A protein surface made mostly of loops poses an awkward chemical problem, because greasy side chains, charged groups and backbone amides lie close together, and a partner must cover the first without stranding the others. The site considered here, on hydrogenase 3 maturation protease, was of this kind, mixing methionines and aromatic rings with aspartates. Nothing was measured in a laboratory: the structures were predicted, and each effect was judged from a computed assessment of the interface.

The target sequence was: MPDFTSRYALLCVGNSMMGDDGAGPRLAELCAEQPLAGWTVVDGGAAPENDIGFLRELQPQHLVIVDATDMGLAPGEMRIIDEKDIGEMFMMTTHNLPLTYLMQQLREDIPQITFVGIQPDVVAFYYPMSAVVEQAVCCIHQRLPDLEIGLGIALFQAESG

The starting design, a 63-residue minibinder, was: PPIEGLTPIKEFRVDNVLIFIYKLKSGNYLATAYNEEHIEDGPLELDEEEYKKYHEIVQEALQ

In silico complex, binder last:
Amino acid sequence: MPDFTSRYALLCVGNSMMGDDGAGPRLAELCAEQPLAGWTVVDGGAAPENDIGFLRELQPQHLVIVDATDMGLAPGEMRIIDEKDIGEMFMMTTHNLPLTYLMQQLREDIPQITFVGIQPDVVAFYYPMSAVVEQAVCCIHQRLPDLEIGLGIALFQAESG
Amino acid sequence: PPIEGLTPIKEFRVDNVLIFIYKLKSGNYLATAYNEEHIEDGPLELDEEEYKKYHEIVQEALQ
């Protein structure tokens, strides 16, 4: 049942059966174990497009999306990614929907959307999540209550050609 | 090749499933599985037994 009084929403994206692509689902699991006051947490799994309607109706003031993202960084690195940069990046998830489409649909009803990428190491069938990605997920979980002050996560800076 | 702009380092077939392994420029690995007759439909949805089966295949391929 949706919580229409939540100011914040978290959309966790990924496939728990695919090694470090399980970062999002793992974060959702941590939030179920240790809930975040004022947050509605959605485990979007590998098909986050199925949650668009719910999130639009929820109308949070701020949506945070977490997904494993190939940013060309060392595994476990985290970055906040501007929407303009997402269309130029290869996404590590196993879904076919472009994230830009997802964000365009959600932006009609959600004034702030923050996308956090976690650099994966191995995204392959039935691999365990790496320790460095697990630590990054735990770090995000601990920082989300401080969203209004800042997550303490650097912005992704695409290299200039 | 199912991912435009990427060349797999290995590809192999298990029944009607094509499996591709990529080594991305960040150095990390990505493995995907497709129905050989419907590659344009995107990666296959797998059950747990298929994940375990393809895990063994990829692990052997990367040795």

In the starting model, the binder's third strand paired with the target backbone, Tyr29 hydrogen bonding to Asp121 and Val123, and Ala31 to Val123. The binder's helix lay across the target's Phe125, Tyr126 and Tyr127. This design served as the current lead at the outset, and each round made one or two swaps in whichever design held that place.

The first round combined A33L and K52F. The binder's Ala33, in the third strand, had touched the target's Phe125, and its helical Lys52 had rested against Tyr126. With this pair, predicted binding got much worse. The variant could not be placed reliably on the target. Either larger hydrophobic group might have crowded the interface, but their effects could not be separated.

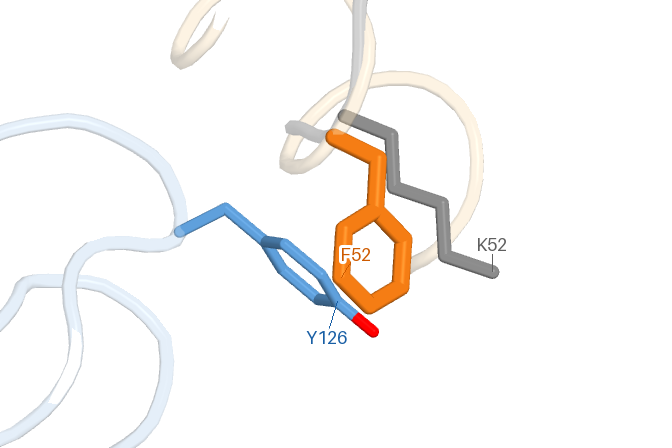
K52F beside the target's Tyr126, with the variant overlaid on the earlier pose; in the close-ups the old side chain is gray, the new one orange and target residues blue. In every panel, a dashed line is a polar contact in that particular model; the text goes by what most predictions agree on, which may be fewer bonds.

Round two tried Y51R in the helix, where Tyr51 had hydrogen bonded to the target's Asn15 and lain among Met17, Met18, Phe125 and Tyr126. Of the two designs, the current lead was by far the better predicted binder. No dependable complex emerged for the variant. A flexible, charged arginine was probably a poor substitute for a ring that filled a hydrophobic hollow while offering a hydroxyl to its polar edge.

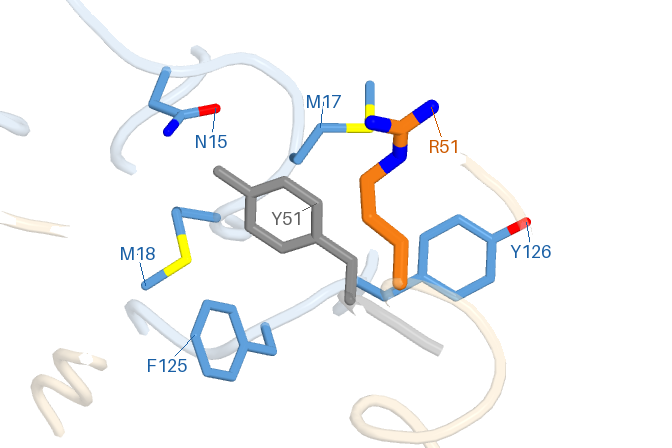
Y51R among the target's Asn15, Met17, Met18, Phe125 and Tyr126.

A31V and H55L came together in round three. Besides its backbone pairing, Ala31 had touched the target's Ala124 and Phe125, while the helical His55 had hydrogen bonded to the backbone of Phe125 and contacted Phe125, Tyr126 and Tyr127. Against the current lead, the pair sharply lowered predicted affinity. The binding geometry became uncertain. Valine added bulk and leucine removed a polar ring, and either could have been responsible.

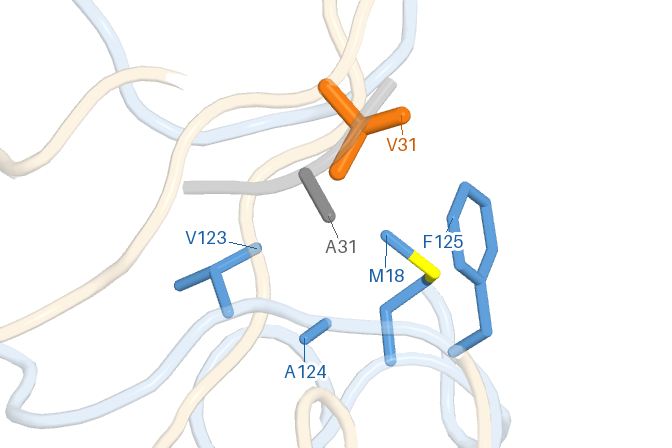
A31V near the target's Val123, Ala124 and Phe125, overlaid on the earlier pose.

Round four paired K52E with H55M, altering the binder's contact with Tyr126 and the histidine's hold on the target's aromatic stretch. Under these swaps, computed affinity moved steeply downward. The model settled on no trustworthy arrangement, so the charge reversal could not be distinguished from the loss of the imidazole.

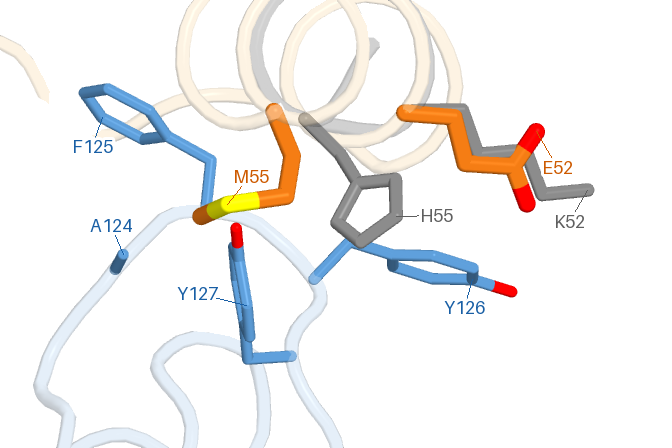
K52E and H55M beside the target's Ala124, Phe125, Tyr126 and Tyr127, overlaid on the earlier pose.

In round five, P43E replaced a loop proline that had only grazed the target's Asn96, and Y54W replaced a helical tyrosine lying against Phe125. Binding was predicted to get much worse. There was no credible docking to inspect. A looser loop and an oversized indole were both possible causes.

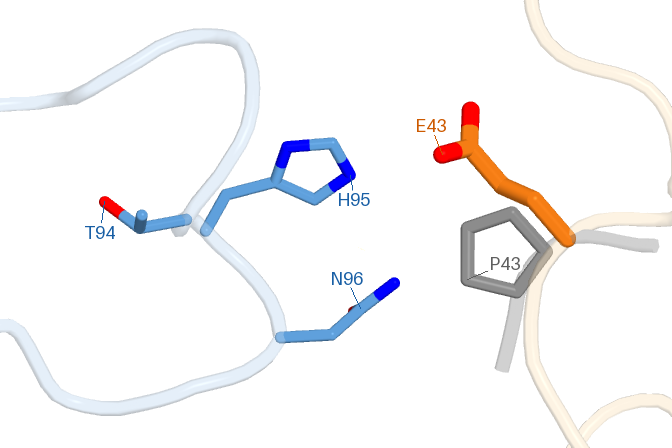
P43E near the target's Thr94, His95 and Asn96.

Round six made H55I alone, at the histidine that had bonded to the backbone of the target's Phe125. The better predicted binder was the current lead, by a wide margin. The variant's placement was unresolved. Isoleucine offered neither a flat ring nor a polar group, and its branched shape may have fitted badly against the target's aromatics.

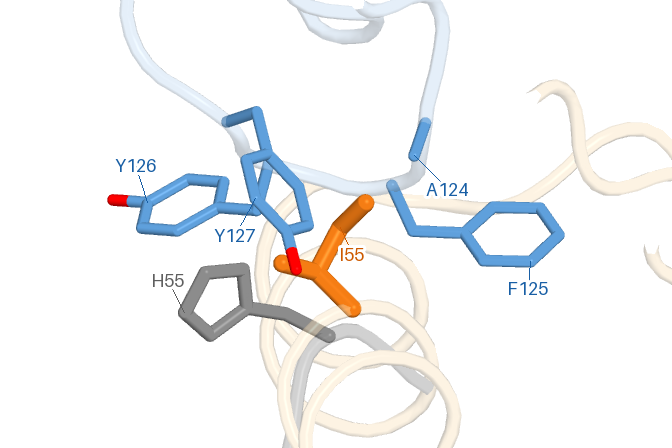
I55 replacing histidine (H55I) beside the target's Phe125, Tyr126 and Tyr127, overlaid on the earlier pose.

Round seven introduced I19N in the second strand, where Ile19 had made only marginal contact with the target's Phe125. With the current lead as baseline, the swap greatly lowered predicted affinity. No reliable complex was obtained. So faint a contact did not explain the loss; the isoleucine may have supported the binder's own hydrophobic core.

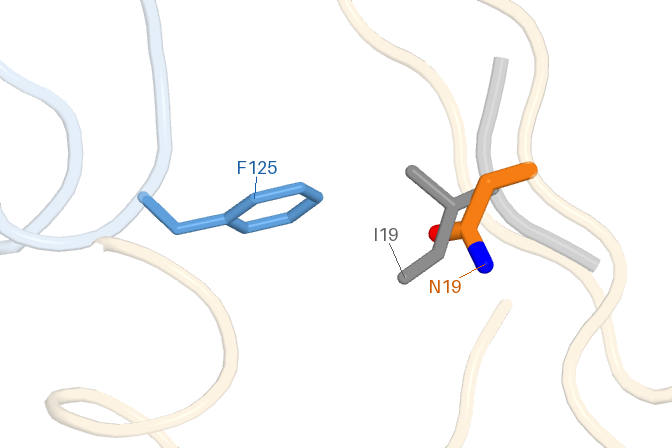
I19N near the target's Phe125, overlaid on the earlier pose.

Y54F, in round eight, removed just the hydroxyl from the binder tyrosine that lay against the target's Phe125. Modelled affinity moved far downward. The variant had no well-defined position on the target. Tyr54 had shown no hydrogen bond across the interface, so the contacts left this result unexplained, although a ring alone apparently did not suffice.

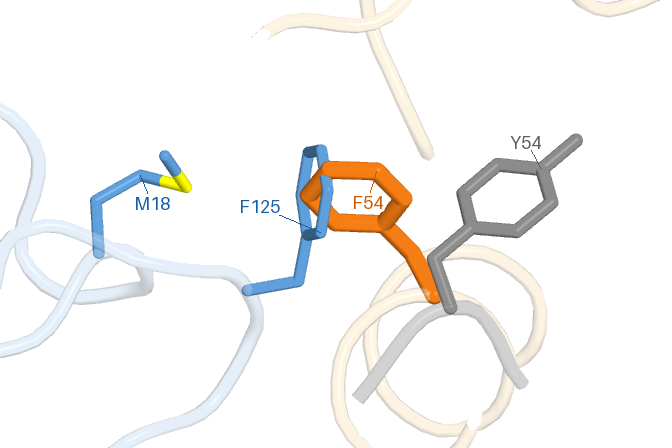
Y54F near the target's Met18 and Phe125, overlaid on the earlier pose.

Round nine tested K52M, at the lysine resting on the target's Tyr126. Predicted binding got worse, though less drastically than in the preceding rounds. Again the docking was uncertain. Methionine kept a long, flexible chain but lacked the positive charge, suggesting that the charged tip mattered.

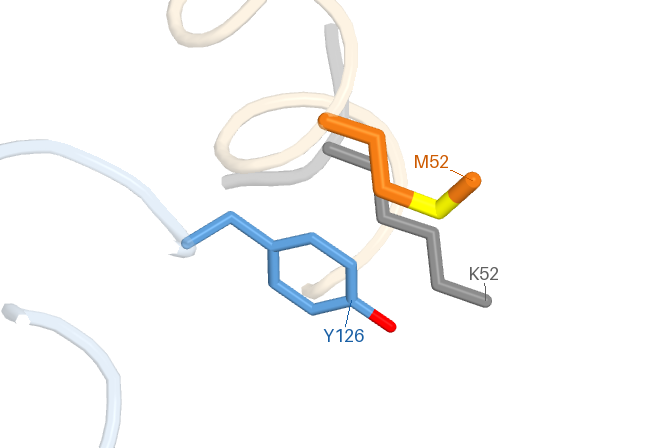
K52M beside the target's Tyr126.

Round ten joined I3A to H55M. The binder's Ile3, in a loop, had touched the target's Phe90, and His55 had met Phe125 through Tyr127. Of lead and variant, the lead was expected to bind far better. The model could not position the variant with confidence. Both swaps removed groups that touched target rings, and neither could be blamed individually.

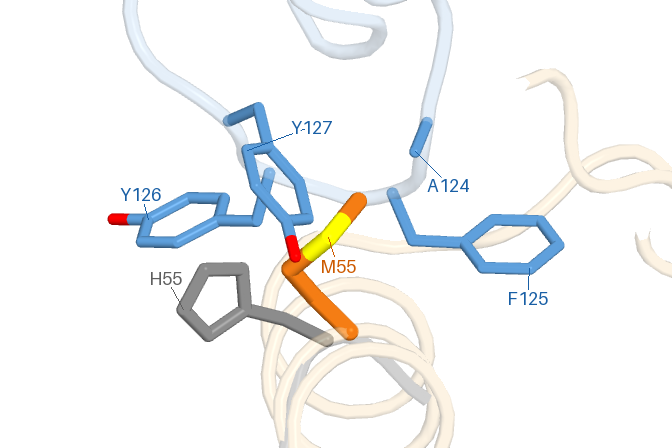
H55M beside the target's Phe125, Tyr126 and Tyr127, overlaid on the earlier pose.

Round eleven combined H55Y, at that same histidine, with Q59K, one helical turn along, where Gln59 had brushed the target's Tyr127. Relative to the current lead, the pair raised predicted affinity, and both swaps were carried forward. Tyr55 lay against Tyr126 and Tyr127 without the histidine's backbone hydrogen bond, which was evidently dispensable, while Lys59 still only brushed Tyr127. A broader ring plausibly suited these aromatic neighbours, but neither swap was tested alone.

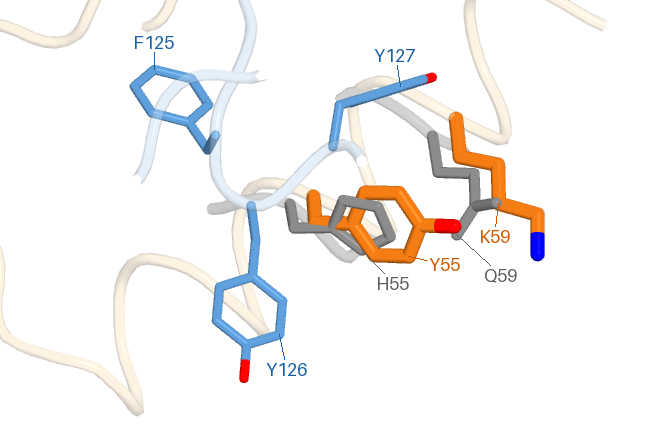
H55Y and Q59K beside the target's Phe125, Tyr126 and Tyr127.

In round twelve, K52W put an indole in place of the lysine contacting the target's Tyr126. Computed affinity fell steeply. No convincing bound arrangement was found. Like methionine, tryptophan removed the charge, and its rigid bulk may also have been hard to accommodate.

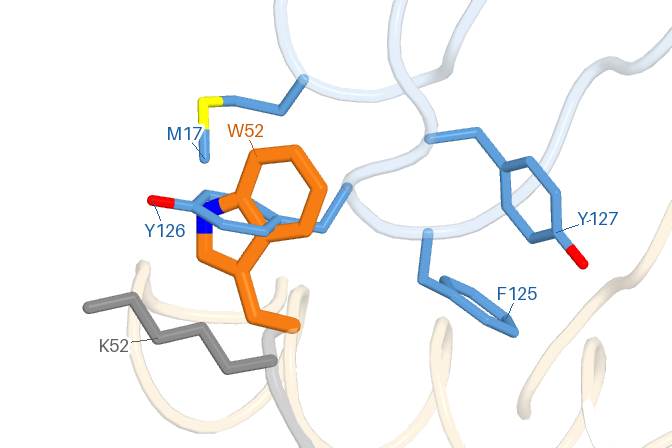
K52W near the target's Met17, Phe125, Tyr126 and Tyr127, overlaid on the earlier pose.

Round thirteen made Y29R in the third strand. In the current lead, Tyr29 had paired with the backbone of the target's Asp121 and Val123 and leaned on Val122. Predicted binding got much better, and the variant became the current lead. Arg29 kept the backbone pairing and formed a salt bridge with Asp121, so charge complementarity was a likely contributor. Elsewhere, the binder's Asn28 exchanged its contact with Asp121 for a hydrogen bond to Asp70, Leu62 reached Ala124, and Glu48 gained contact with Met17 while losing its hydrogen bond to Tyr126.

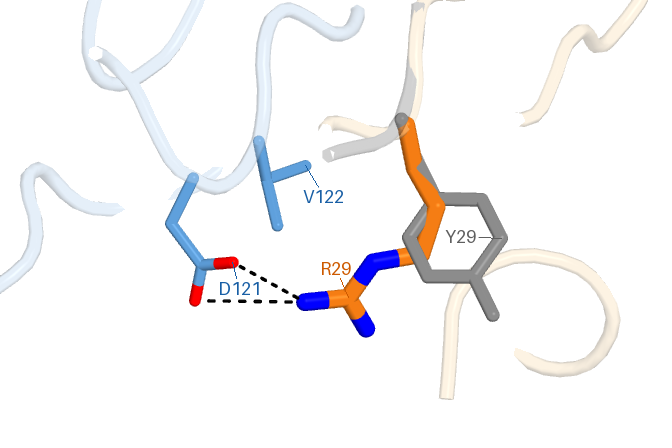
Y29R beside the target's Asp121 and Val122.

Round fourteen shortened the neighbouring strand residue with L30V; Leu30 had rested on the target's Val123. Between the two, the current lead was much the stronger predicted binder. Val30 still touched Val123, but the binder lost the hydrogen bond from Asn28 to Asp70 and the contacts of Ala31 with Phe125 and Glu48 with Met17. The shorter, branched side chain may have changed how the whole strand was seated.

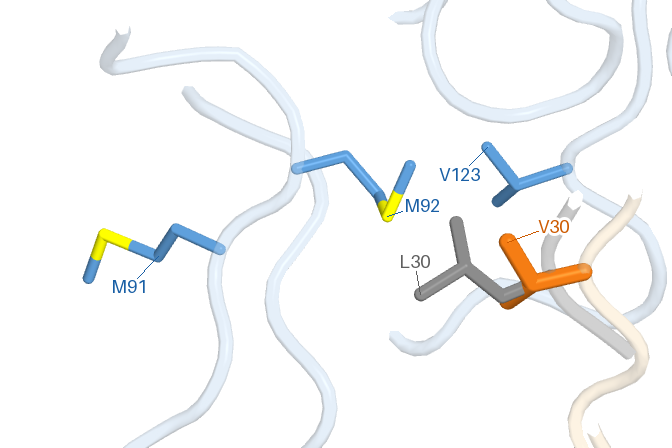
L30V near the target's Met91, Met92 and Val123.

N28G, in round fifteen, removed a side chain from the third strand that had hydrogen bonded to the target's Asp70 and touched Pro120. Against the current lead, it raised predicted affinity, and it was retained. Gly28 had only a fleeting contact with Asp121, but the backbone of the binder's Lys25 and Ser26 now hydrogen bonded to Asp70, replacing an earlier bond from Ser26, and Lys25 also lay against that aspartate. Glycine probably let the loop settle closer. The Arg29 salt bridge disappeared, so that ion pair was not essential to a favorable prediction.

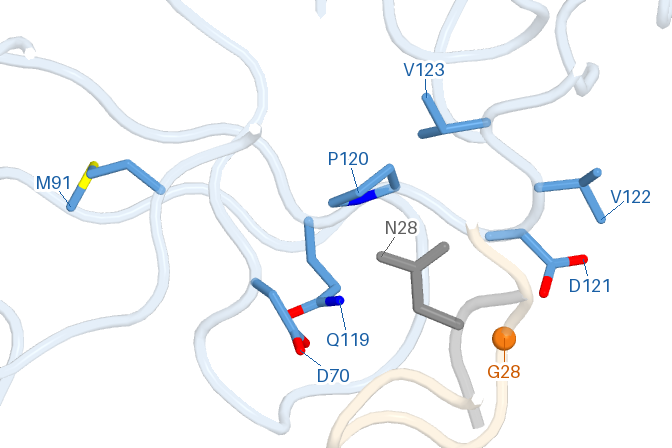
N28G near the target's Asp70, Gln119, Pro120 and Asp121.

Round sixteen tried A31Y, at the strand alanine that paired with the target's Val123 and touched Ala124 and Phe125. Under this swap, modelled affinity dropped a long way. Tyr31 kept the backbone bond and contacted Val122 and Ala124, but no longer Phe125. Although the binder's Lys25 gained a hydrogen bond to the backbone of Glu88, Ile19 lost Phe125, Glu48 lost Met17 and Tyr51 lost its bond to Asn15. The large ring seemed to wedge the surfaces apart.

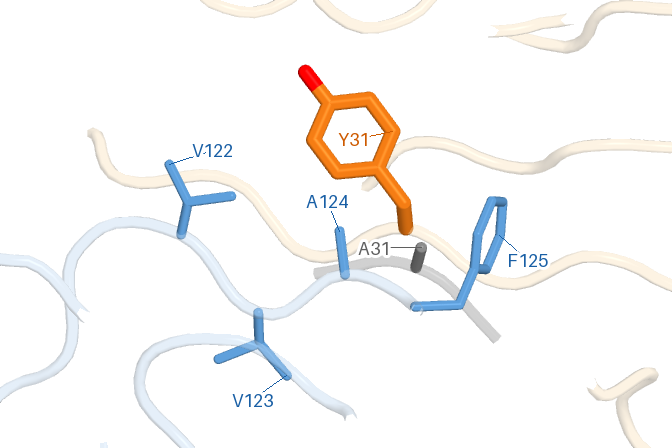
A31Y beside the target's Val122, Val123, Ala124 and Phe125.

Round seventeen made Y54N, at the helical tyrosine lying against the target's Phe125. Binding was expected to get much worse. Asn54 made no lasting contact, and the helix also lost its links from Glu48 to Met17, Tyr51 to Asn15 and Lys52 to Tyr126. Taken with the phenylalanine result, this suggested that both ring and hydroxyl helped to seat the helix.

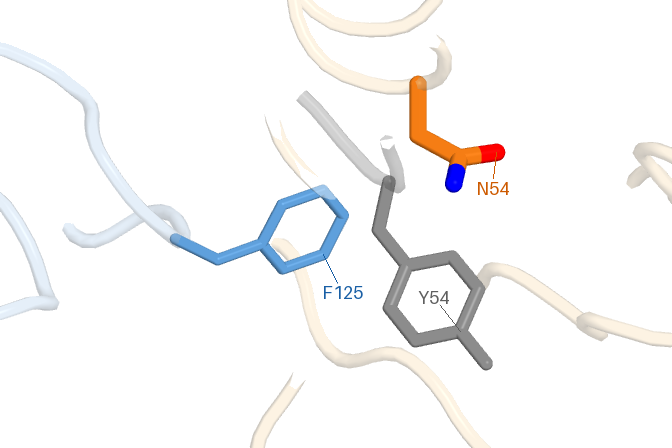
Y54N near the target's Phe125.

In round eighteen, K52R exchanged the lysine on the target's Tyr126 for another basic residue. Neither design was clearly the better predicted binder, and lysine was kept. Arg52 maintained the contact and added a hydrogen bond to Tyr126, without evident benefit. Its tolerance, unlike that of methionine or tryptophan, fitted a preference for a long, positively charged side chain.

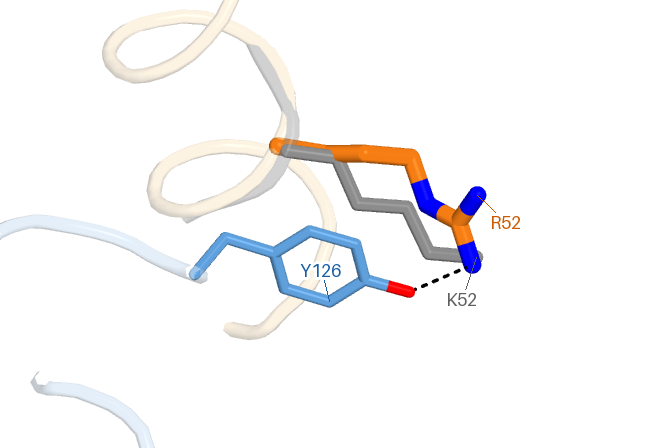
K52R beside the target's Tyr126.

Round nineteen introduced Y55Q, where the current lead's Tyr55 had lain against the target's Phe125, Tyr126 and Tyr127. From that baseline, the swap lowered predicted affinity greatly. Gln55 found no persistent partner, Glu48 lost Met17, and Tyr51 lost both Met17 and its bond to Asn15. Since polar glutamine and greasy isoleucine had both fared poorly, the useful feature shared by histidine and tyrosine was probably the aromatic ring.

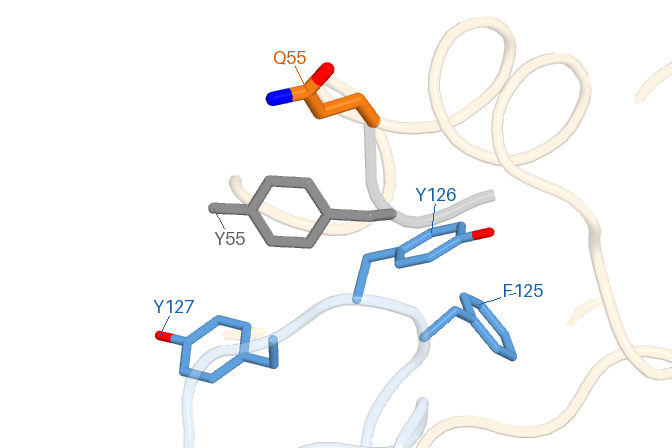
Y55Q beside the target's Phe125, Tyr126 and Tyr127.

The best design overall was therefore the one from round fifteen, carrying N28G, Y29R, H55Y and Q59K. Its interface was modelled with confidence, and it was predicted to bind far better than the starting design.

Its sequence was: PPIEGLTPIKEFRVDNVLIFIYKLKSGGRLATAYNEEHIEDGPLELDEEEYKKYYEIVKEALQ

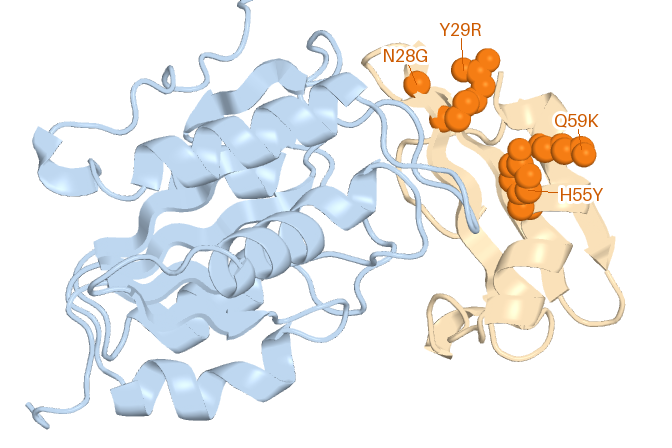
The final complex, with the target in pale blue, the binder in pale orange and the side chains that differ from the start as orange spheres.

For this target, the predictions favored a binder strand paired with the backbone of Asp121 and Val123, beside a helix covering Phe125, Tyr126 and Tyr127. Along the strand, they preferred glycine at 28, with the preceding loop's backbone bonding to Asp70; arginine at 29, near Asp121; leucine at 30, against Phe90 and Val123; and a small alanine at 31. In the helix, they favored tyrosine at 51, reaching Asn15, Met17 and Met18; lysine or arginine at 52; tyrosine at 54, hydroxyl included; and an aromatic ring at 55, where tyrosine accompanied by Lys59 did best. They weighed against bulk at 31, a shorter side chain at 30, asparagine in place of the hydrophobic Ile19, uncharged hydrophobic residues at 52, and the loss of a ring at 51, 54 or 55.